Biochemist: The target is ribosome-binding factor A from Akkermansia muciniphila: MSRRTDKVNELLRREIGTTIQRDFEFPGTIVTVIEVEVTDDLKEGKVWVGVVGKMAPSQVLEKLNSRHGLIQSAVARRVVLRNTPRLTFRLDDSAQRGVDLVNLLEDIDKNLPKAPPADAENDGE

The starting design is a 65-residue minibinder: SNLTLDERAALFKANAESTLRRLREKYAKAAGDEAKARLFAEVTRGVEDGTRMILESIDAYEASQ

This is the structural model for those sequences.
Amino acid sequence: MSRRTDKVNELLRREIGTTIQRDFEFPGTIVTVIEVEVTDDLKEGKVWVGVVGKMAPSQVLEKLNSRHGLIQSAVARRVVLRNTPRLTFRLDDSAQRGVDLVNLLEDIDKNLPKAPPADAENDGE
Amino acid sequence: SNLTLDERAALFKANAESTLRRLREKYAKAAGDEAKARLFAEVTRGVEDGTRMILESIDAYEASQ
């Protein structure tokens, strides 16, 4: 991740978080903006959120994504950027993503071609 | 069922701790494979950072009640 987008990502993380806390209600539920990833041209941004509480994560994401335009407008009034990114909200399940990535890497190691194909061993399924 | 926010926060913390323990175990088993060890360390740091931010949000919410 480039240094330039790192600063923008952190700025947006804070401003998006403030906007959500100020302008949205989630009964019995705490919503946390964990990470923002914008494209280099600032046209698109992914916003990873943590959800703890009464509401299902899917309900939180539906509310945020259906109202992304309001969030984008509020951020544009507070932050001077070349473009205002179109925001897409995703559930941050970094623990599960970490486990899934580790398992994927282990599966790749098992399934990659090993040595040159002169091996006499049978490729069992 | 009707878990309180405190109970849900405790479950979040317990699940995060379990996941970090599993990641650290996989990291230990990756000894001798520097690329895997680096990946596991970076993933573990990401999980730790995300967990901290959520716990701080919970603490701030509770302080505002």
């Amino acid at each position: 991740m480039s240094r330039r987008t790192d600063k923008v990502n952190e700025l947006l993380r804070r401003e998006i978080g403030t906007t959500i806390q100020r302008d949205f209600e989630f009964p019995g539920t705490i919503v946390t903006v964990i990470e923002v990833e914008v494209t280099d041209d600032l046209k698109e941004g992914k916003v990873w959120v943590g959800v703890v509480g009464k509401m299902a994560p899917s309900q939180v994401l539906e509310k945020l994504n259906s109202r992304h335009g309001l969030i984008q407008s509020a951020v544009a009034r507070r932050v001077v950027l070349r473009n205002t990114p179109r925001l897409t909200f995703r559930l941050d399940d970094s623990a599960q993503r970490g486990v899934d990535l580790v398992n994927l890497l282990e599966d790749i190691d098992k399934n990659l071609p090993k040595a040159p194909p002169a091996d006499a061993e049978n490729d069992g399924e | 069922s009707n878990l309180t926010l405190d109970e849900r926060a405790a479950l979040f913390k317990a699940n995060a701790e379990s996941t970090l323990r599993r990641l650290r175990e996989k990291y230990a088993k990756a000894a001798g494979d520097e690329a895997k060890a680096r990946l596991f360390a970076e993933v573990t740091r990401g999980v730790e950072d995300g967990t901290r931010m959520i716990l701080e949000s919970i603490d701030a919410y509770e302080a505002s009640q």

Where do they meet?

Structural biologist: The binder's two helices lie across target strands carrying Ile30, Thr32, Ile34 and Val52, and a target helix bearing Ala95, Val102, Leu105 and Asp109. All structures and binding outcomes here are computed, not measured. Each candidate is compared with the reference, the best design so far.

Biochemist: Binder Phe40, in helix 2, rests against target Val102. Is F40I expected to increase affinity?

Structural biologist: No; a decrease is expected. No reliable pose emerges, so I can only infer that these surroundings suit the larger ring.

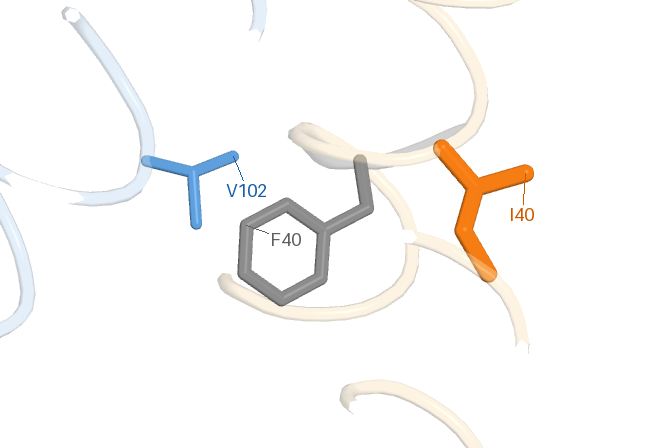
F40I overlaid on the reference pose near target Val102, with the old side chain gray, the new one orange and target residues blue. These views use one predicted model apiece and draw its polar contacts as dashes; the text goes by what most predictions agree on, which may be fewer bonds.

Biochemist: Binder Arg8, in helix 1, touches target Gly53 and Lys54. How would you characterise R8F?

Structural biologist: Unfavourable: predicted binding suffers. The binder cannot be placed with confidence, but a wholly nonpolar ring may suit this strand end poorly.

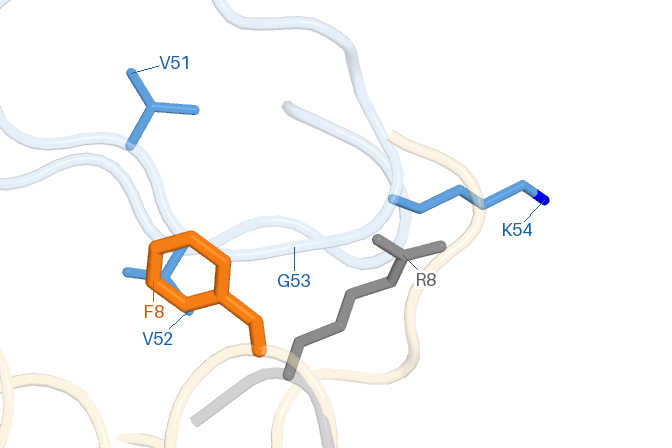
R8F overlaid on the reference pose beside target Val52, Gly53 and Lys54.

Biochemist: Binder Phe12 packs against target Val52. Would F12Y raise or lower binding?

Structural biologist: Neither, by prediction. Tyrosine keeps that contact, and its hydroxyl apparently adds little. Phe12 stays.

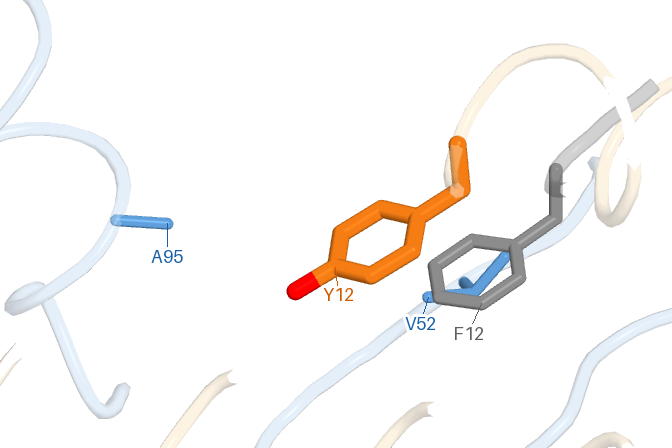
F12Y with target Val52 and Ala95.

Biochemist: Binder Leu39 meets target Leu105. Should L39V increase affinity?

Structural biologist: No; no difference is expected. The shorter valine has no lasting target contact, suggesting that this packing contributes little. Leu39 stays.

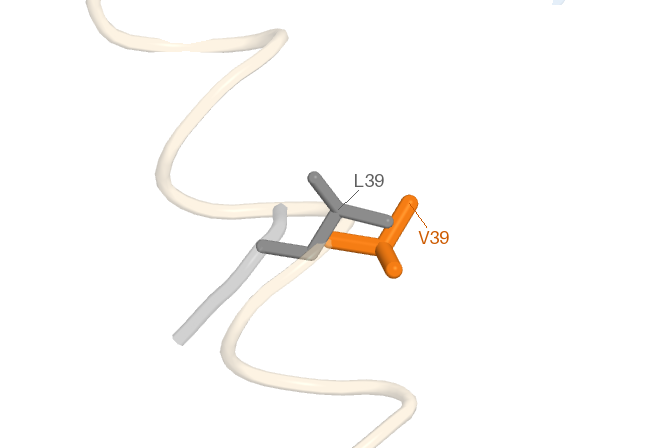
L39V, with the earlier binder overlaid on the new pose.

Biochemist: Back to binder Arg8, against target Gly53 and Lys54. What is the effect of R8H?

Structural biologist: Favourable: modelled binding improves, making this the reference. Histidine sits against target Gly53. It remains polar but is mostly uncharged, which may be more comfortable than arginine near target Lys54.

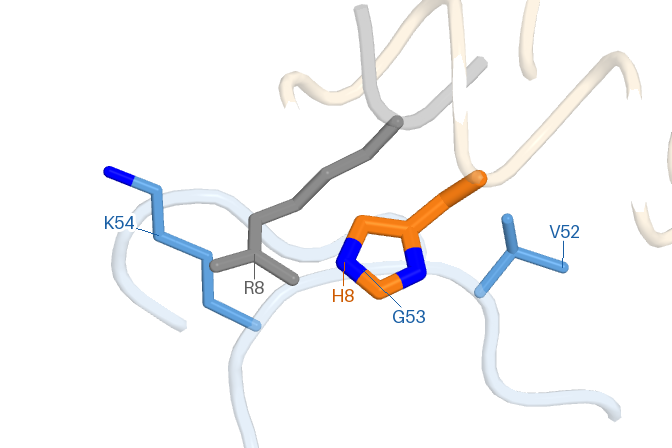
R8H with target Val52, Gly53 and Lys54.

Biochemist: Binder Glu17, in helix 1, has no persistent target contact. Which way would E17V move binding?

Structural biologist: Sharply down, the prediction says, with no dependable pose. Contacts don't explain it, though valine's low helix propensity might unsettle the binder.

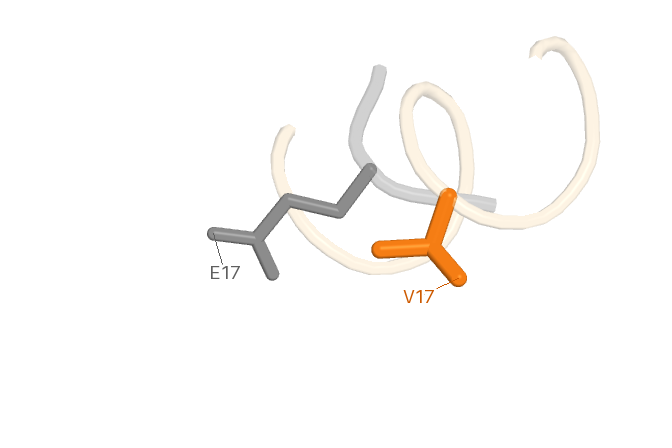
E17V overlaid on the reference pose.

Biochemist: Binder Val47 grazes target Ser94 and Ala95. Is V47T expected to strengthen binding?

Structural biologist: No; it is expected to stay about level. Threonine rests on target Ala95, and its similar shape probably makes it an even trade. Val47 stays.

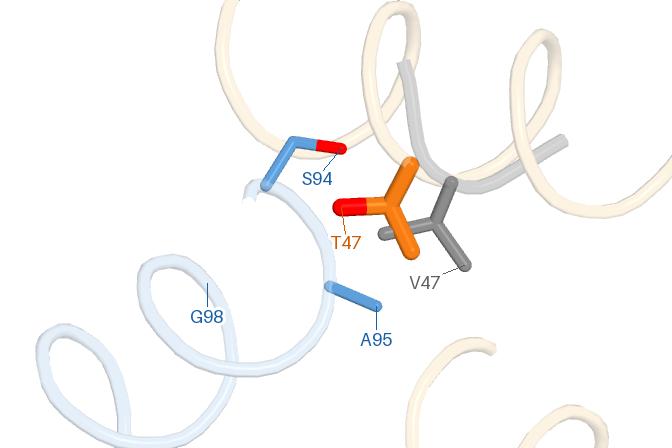
V47T with target Ser94, Ala95 and Gly98.

Biochemist: Binder Lys26, in helix 1, touches target Val102 and forms a salt bridge with target Glu106. How does K26Q fare?

Structural biologist: Favourably: predicted binding improves, and the change is kept. Glutamine lies against target Leu105 and hydrogen-bonds to target Asp109. Binder Lys29 also gains a salt bridge to that aspartate, and the backbone of binder Gly46 bonds to target Ser94. Together these plausibly outweigh the lost ion pair.

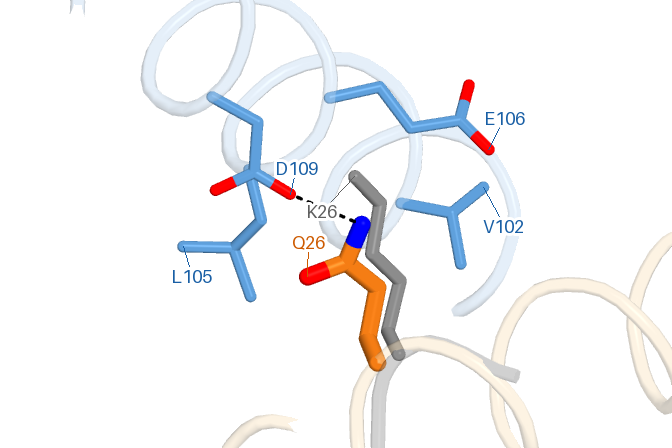
K26Q with target Val102, Leu105, Glu106 and Asp109.

Biochemist: Binder Ser57, in helix 2, packs against target Thr32 and hydrogen-bonds to it. Would S57H raise or lower binding?

Structural biologist: Lower it greatly, by prediction. Histidine only brushes target Ile30 and Thr32, without the hydrogen bond. The pose shifts, and the new links from binder Lys29 and Gly46 disappear. The ring is probably too bulky here.

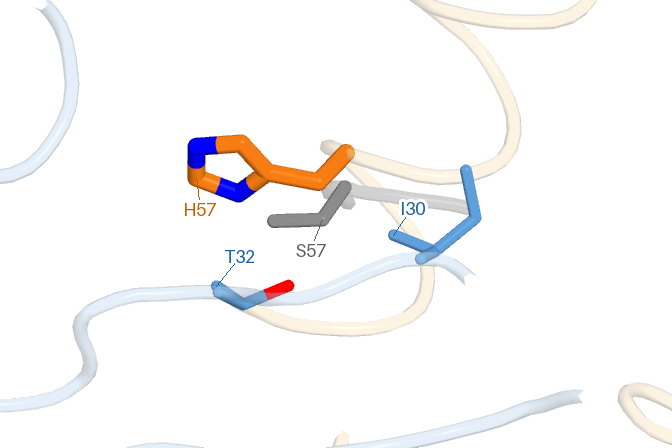
S57H with target Ile30 and Thr32.

Biochemist: Binder Ala9 skims target Val52, while binder Ser57 bonds to target Thr32. Should A9I with S57D increase affinity?

Structural biologist: Yes, an increase is expected, and both enter the reference. Binder Ile9 lightly touches target Ile30 and Val52, while binder Asp57 hydrogen-bonds to target Gln21 and Thr32. Binder Leu5 gains target Gly28, though binder Gly46, Ile54 and Ile58 lose contacts. The added hydrogen bond or nonpolar surface may help, but neither change can be credited alone.

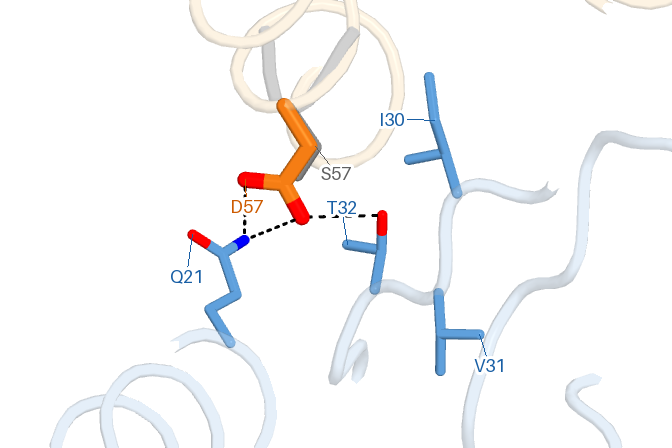
S57D with target Gln21, Ile30 and Thr32.

Biochemist: Binder Asp49, in helix 2, makes no regular contact with the target. How would you characterise D49R?

Structural biologist: Neutral: computed binding is unaltered, so Asp49 stays. Arginine pairs with target Glu35 and bonds to the backbone of target Ile34, and binder Gly46 regains its hydrogen bond. Repulsion from nearby target Arg13 may cancel those gains.

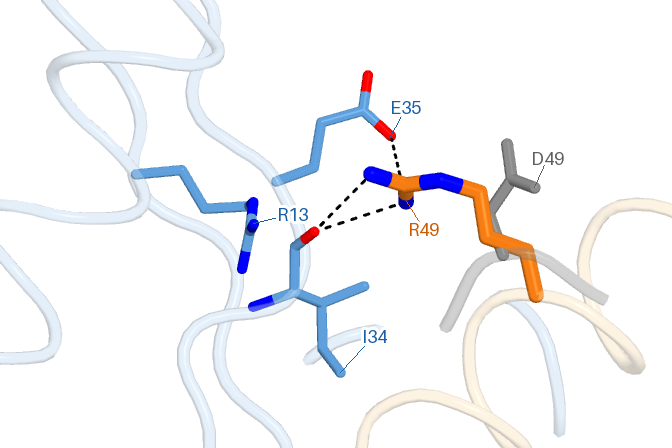
D49R with target Arg13, Ile34 and Glu35.

Biochemist: Binder Tyr61, late in helix 2, lies on target Ile30. Would Y61S strengthen or weaken binding?

Structural biologist: It is predicted to weaken it severely, leaving no trustworthy pose. Serine is presumably too small and polar to cover that hydrophobic side chain.

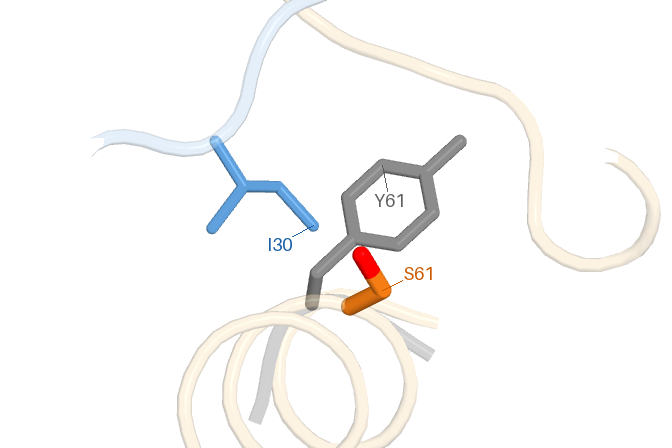
Y61S overlaid on the reference pose beside target Ile30.

Biochemist: Binder Leu3, in a loop, grazes target Lys54. Binder His8 now touches target Gly53 and Lys54, hydrogen-bonding to the glycine's backbone. Are L3E and H8T together expected to increase affinity?

Structural biologist: No; a decrease is expected. The glutamate finds no stable partner, and the threonine meets target Val52 and Gly53 without the hydrogen bond. That loss may matter, but the two changes cannot be separated.

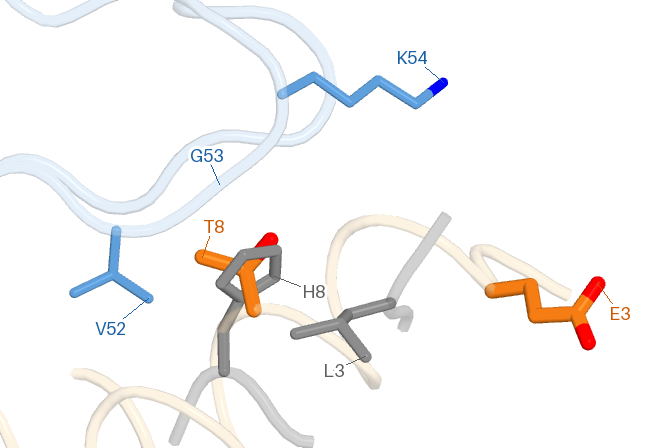
H8T and L3E with target Val52, Gly53 and Lys54.

Biochemist: Binder Asp57 hydrogen-bonds to target Gln21 and Thr32. What is the effect of D57I?

Structural biologist: Very unfavourable: predicted binding falls steeply, and the pose is uncertain. Isoleucine's side chain cannot make those bonds. Taken with histidine, this suggests the position needs a compact polar residue.

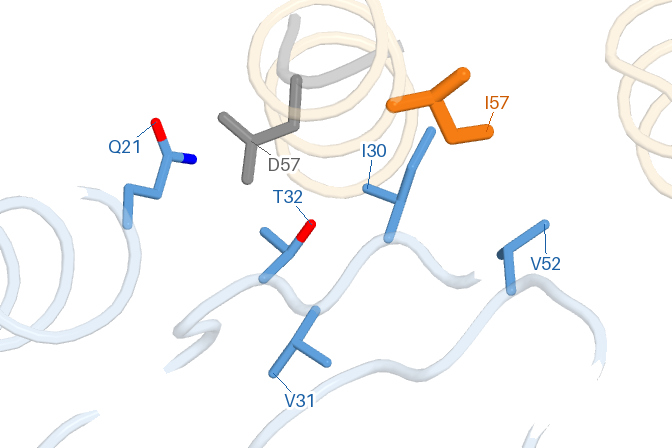
D57I overlaid on the reference pose near target Gln21, Ile30 and Thr32.

Biochemist: Binder Phe40 now sits against target Leu101 and Leu105. Would F40I raise or lower binding in this reference?

Structural biologist: Raise it, the prediction says, and it is carried forward. Isoleucine keeps target Leu105. Binder Leu23 gains target Leu101, and binder Gln26 recovers contacts with target Leu105 and Asp109 that had lapsed. The same change hurt earlier; with the intervening changes, a smaller side chain perhaps lets helix 1 settle closer.

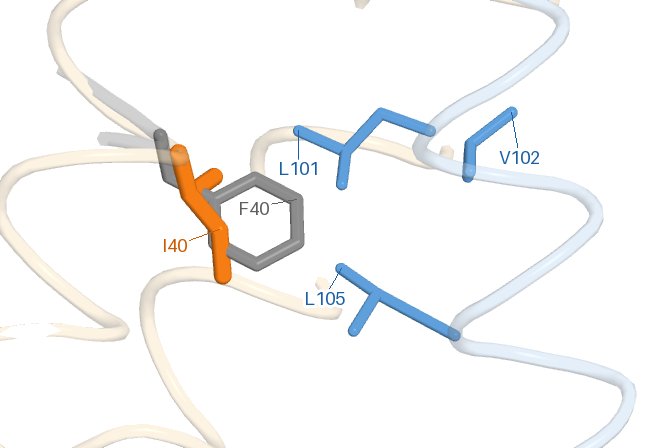
F40I with target Leu101, Val102 and Leu105.

Biochemist: Binder Gly50, in helix 2, just reaches target Ile34 and Ser94. Should G50S increase affinity?

Structural biologist: No; a large decrease is expected. Serine packs against target Ile34 and bonds to target Ser94, but binder Leu5, Leu23 and Gln26 lose their links to target Ile30, Leu101 and Asp109, respectively. Even a small side chain may wedge the surfaces apart.

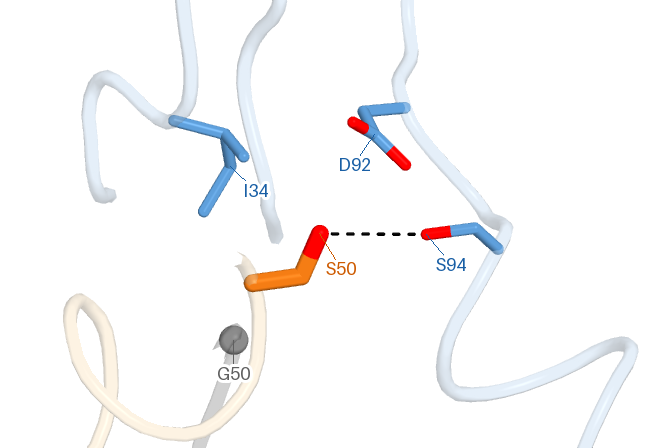
G50S with target Ile34, Asp92 and Ser94.

Biochemist: Binder Leu5 touches target Gly28 and Ile30, and binder Leu39 now meets target Leu101. How would you characterise L5I with L39Y?

Structural biologist: Neutral: modelled binding is about the same, and neither is kept. Both new residues retain the old partners, suggesting some tolerance of shape.

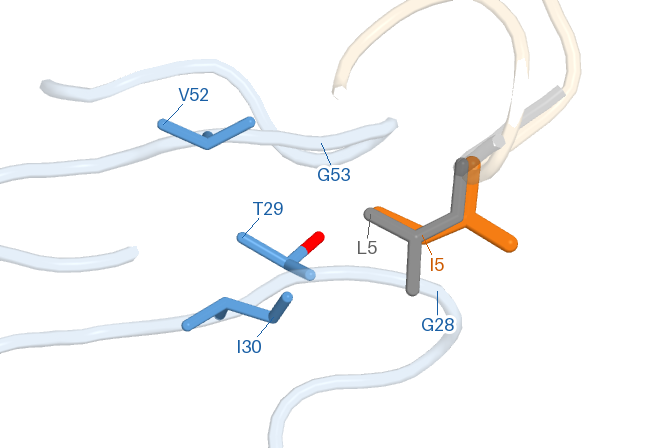
L5I with target Gly28, Ile30 and Val52.

Biochemist: Binder Met53, in helix 2, rests on target Ile34. Would M53L raise or lower binding?

Structural biologist: Lower it substantially, by prediction. Leucine touches target Arg13 and Ile34, but binder Leu23 loses target Leu101. A branched side chain may fit less well than flexible methionine, although the contacts hardly explain so large a drop.

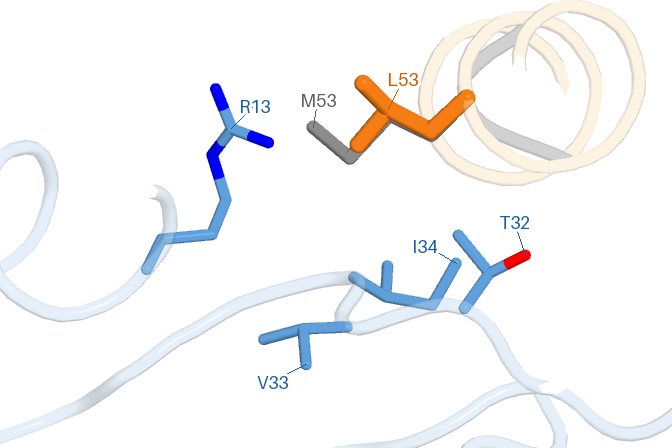
M53L with target Arg13, Thr32 and Ile34.

Biochemist: Which candidate ranks best overall?

Structural biologist: The one carrying R8H, A9I, K26Q, F40I and S57D. It has a confidently modelled interface and is predicted to bind far better than the start: SNLTLDEHIALFKANAESTLRRLREQYAKAAGDEAKARLIAEVTRGVEDGTRMILEDIDAYEASQ

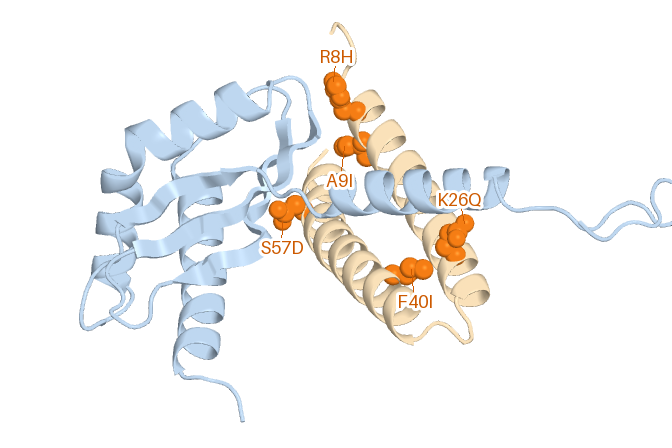
The final complex, with the target pale blue, the binder pale orange and side chains differing from the start as orange spheres.

Biochemist: So what does this target want from a binder?

Structural biologist: Along the strands, the predictions favour hydrophobic cover: binder Leu5, Ile9, Ile58 and Tyr61 around target Ile30, binder Phe12 on target Val52, and binder Met53 and Ile54 on target Ile34. They also favour a compact hydrogen-bonding residue at binder position 57, facing target Thr32, and histidine at binder position 8, beside target Gly53.

Along the target helix, they favour aliphatic packing from binder Leu23, Ile40 and Val43 over target Leu101, Val102 and Leu105, with binder Gln26 and Lys29 as polar partners for target Asp109. The best size at binder position 40 depends on the rest of the design.

In the binder, they argue against bulky or nonpolar residues at 57, shrinking Tyr61, enlarging Gly50, and placing phenylalanine at 8, valine at 17 or leucine at 53. A new local contact can come at the cost of the fit elsewhere, so judge each change across both the strands and the helix.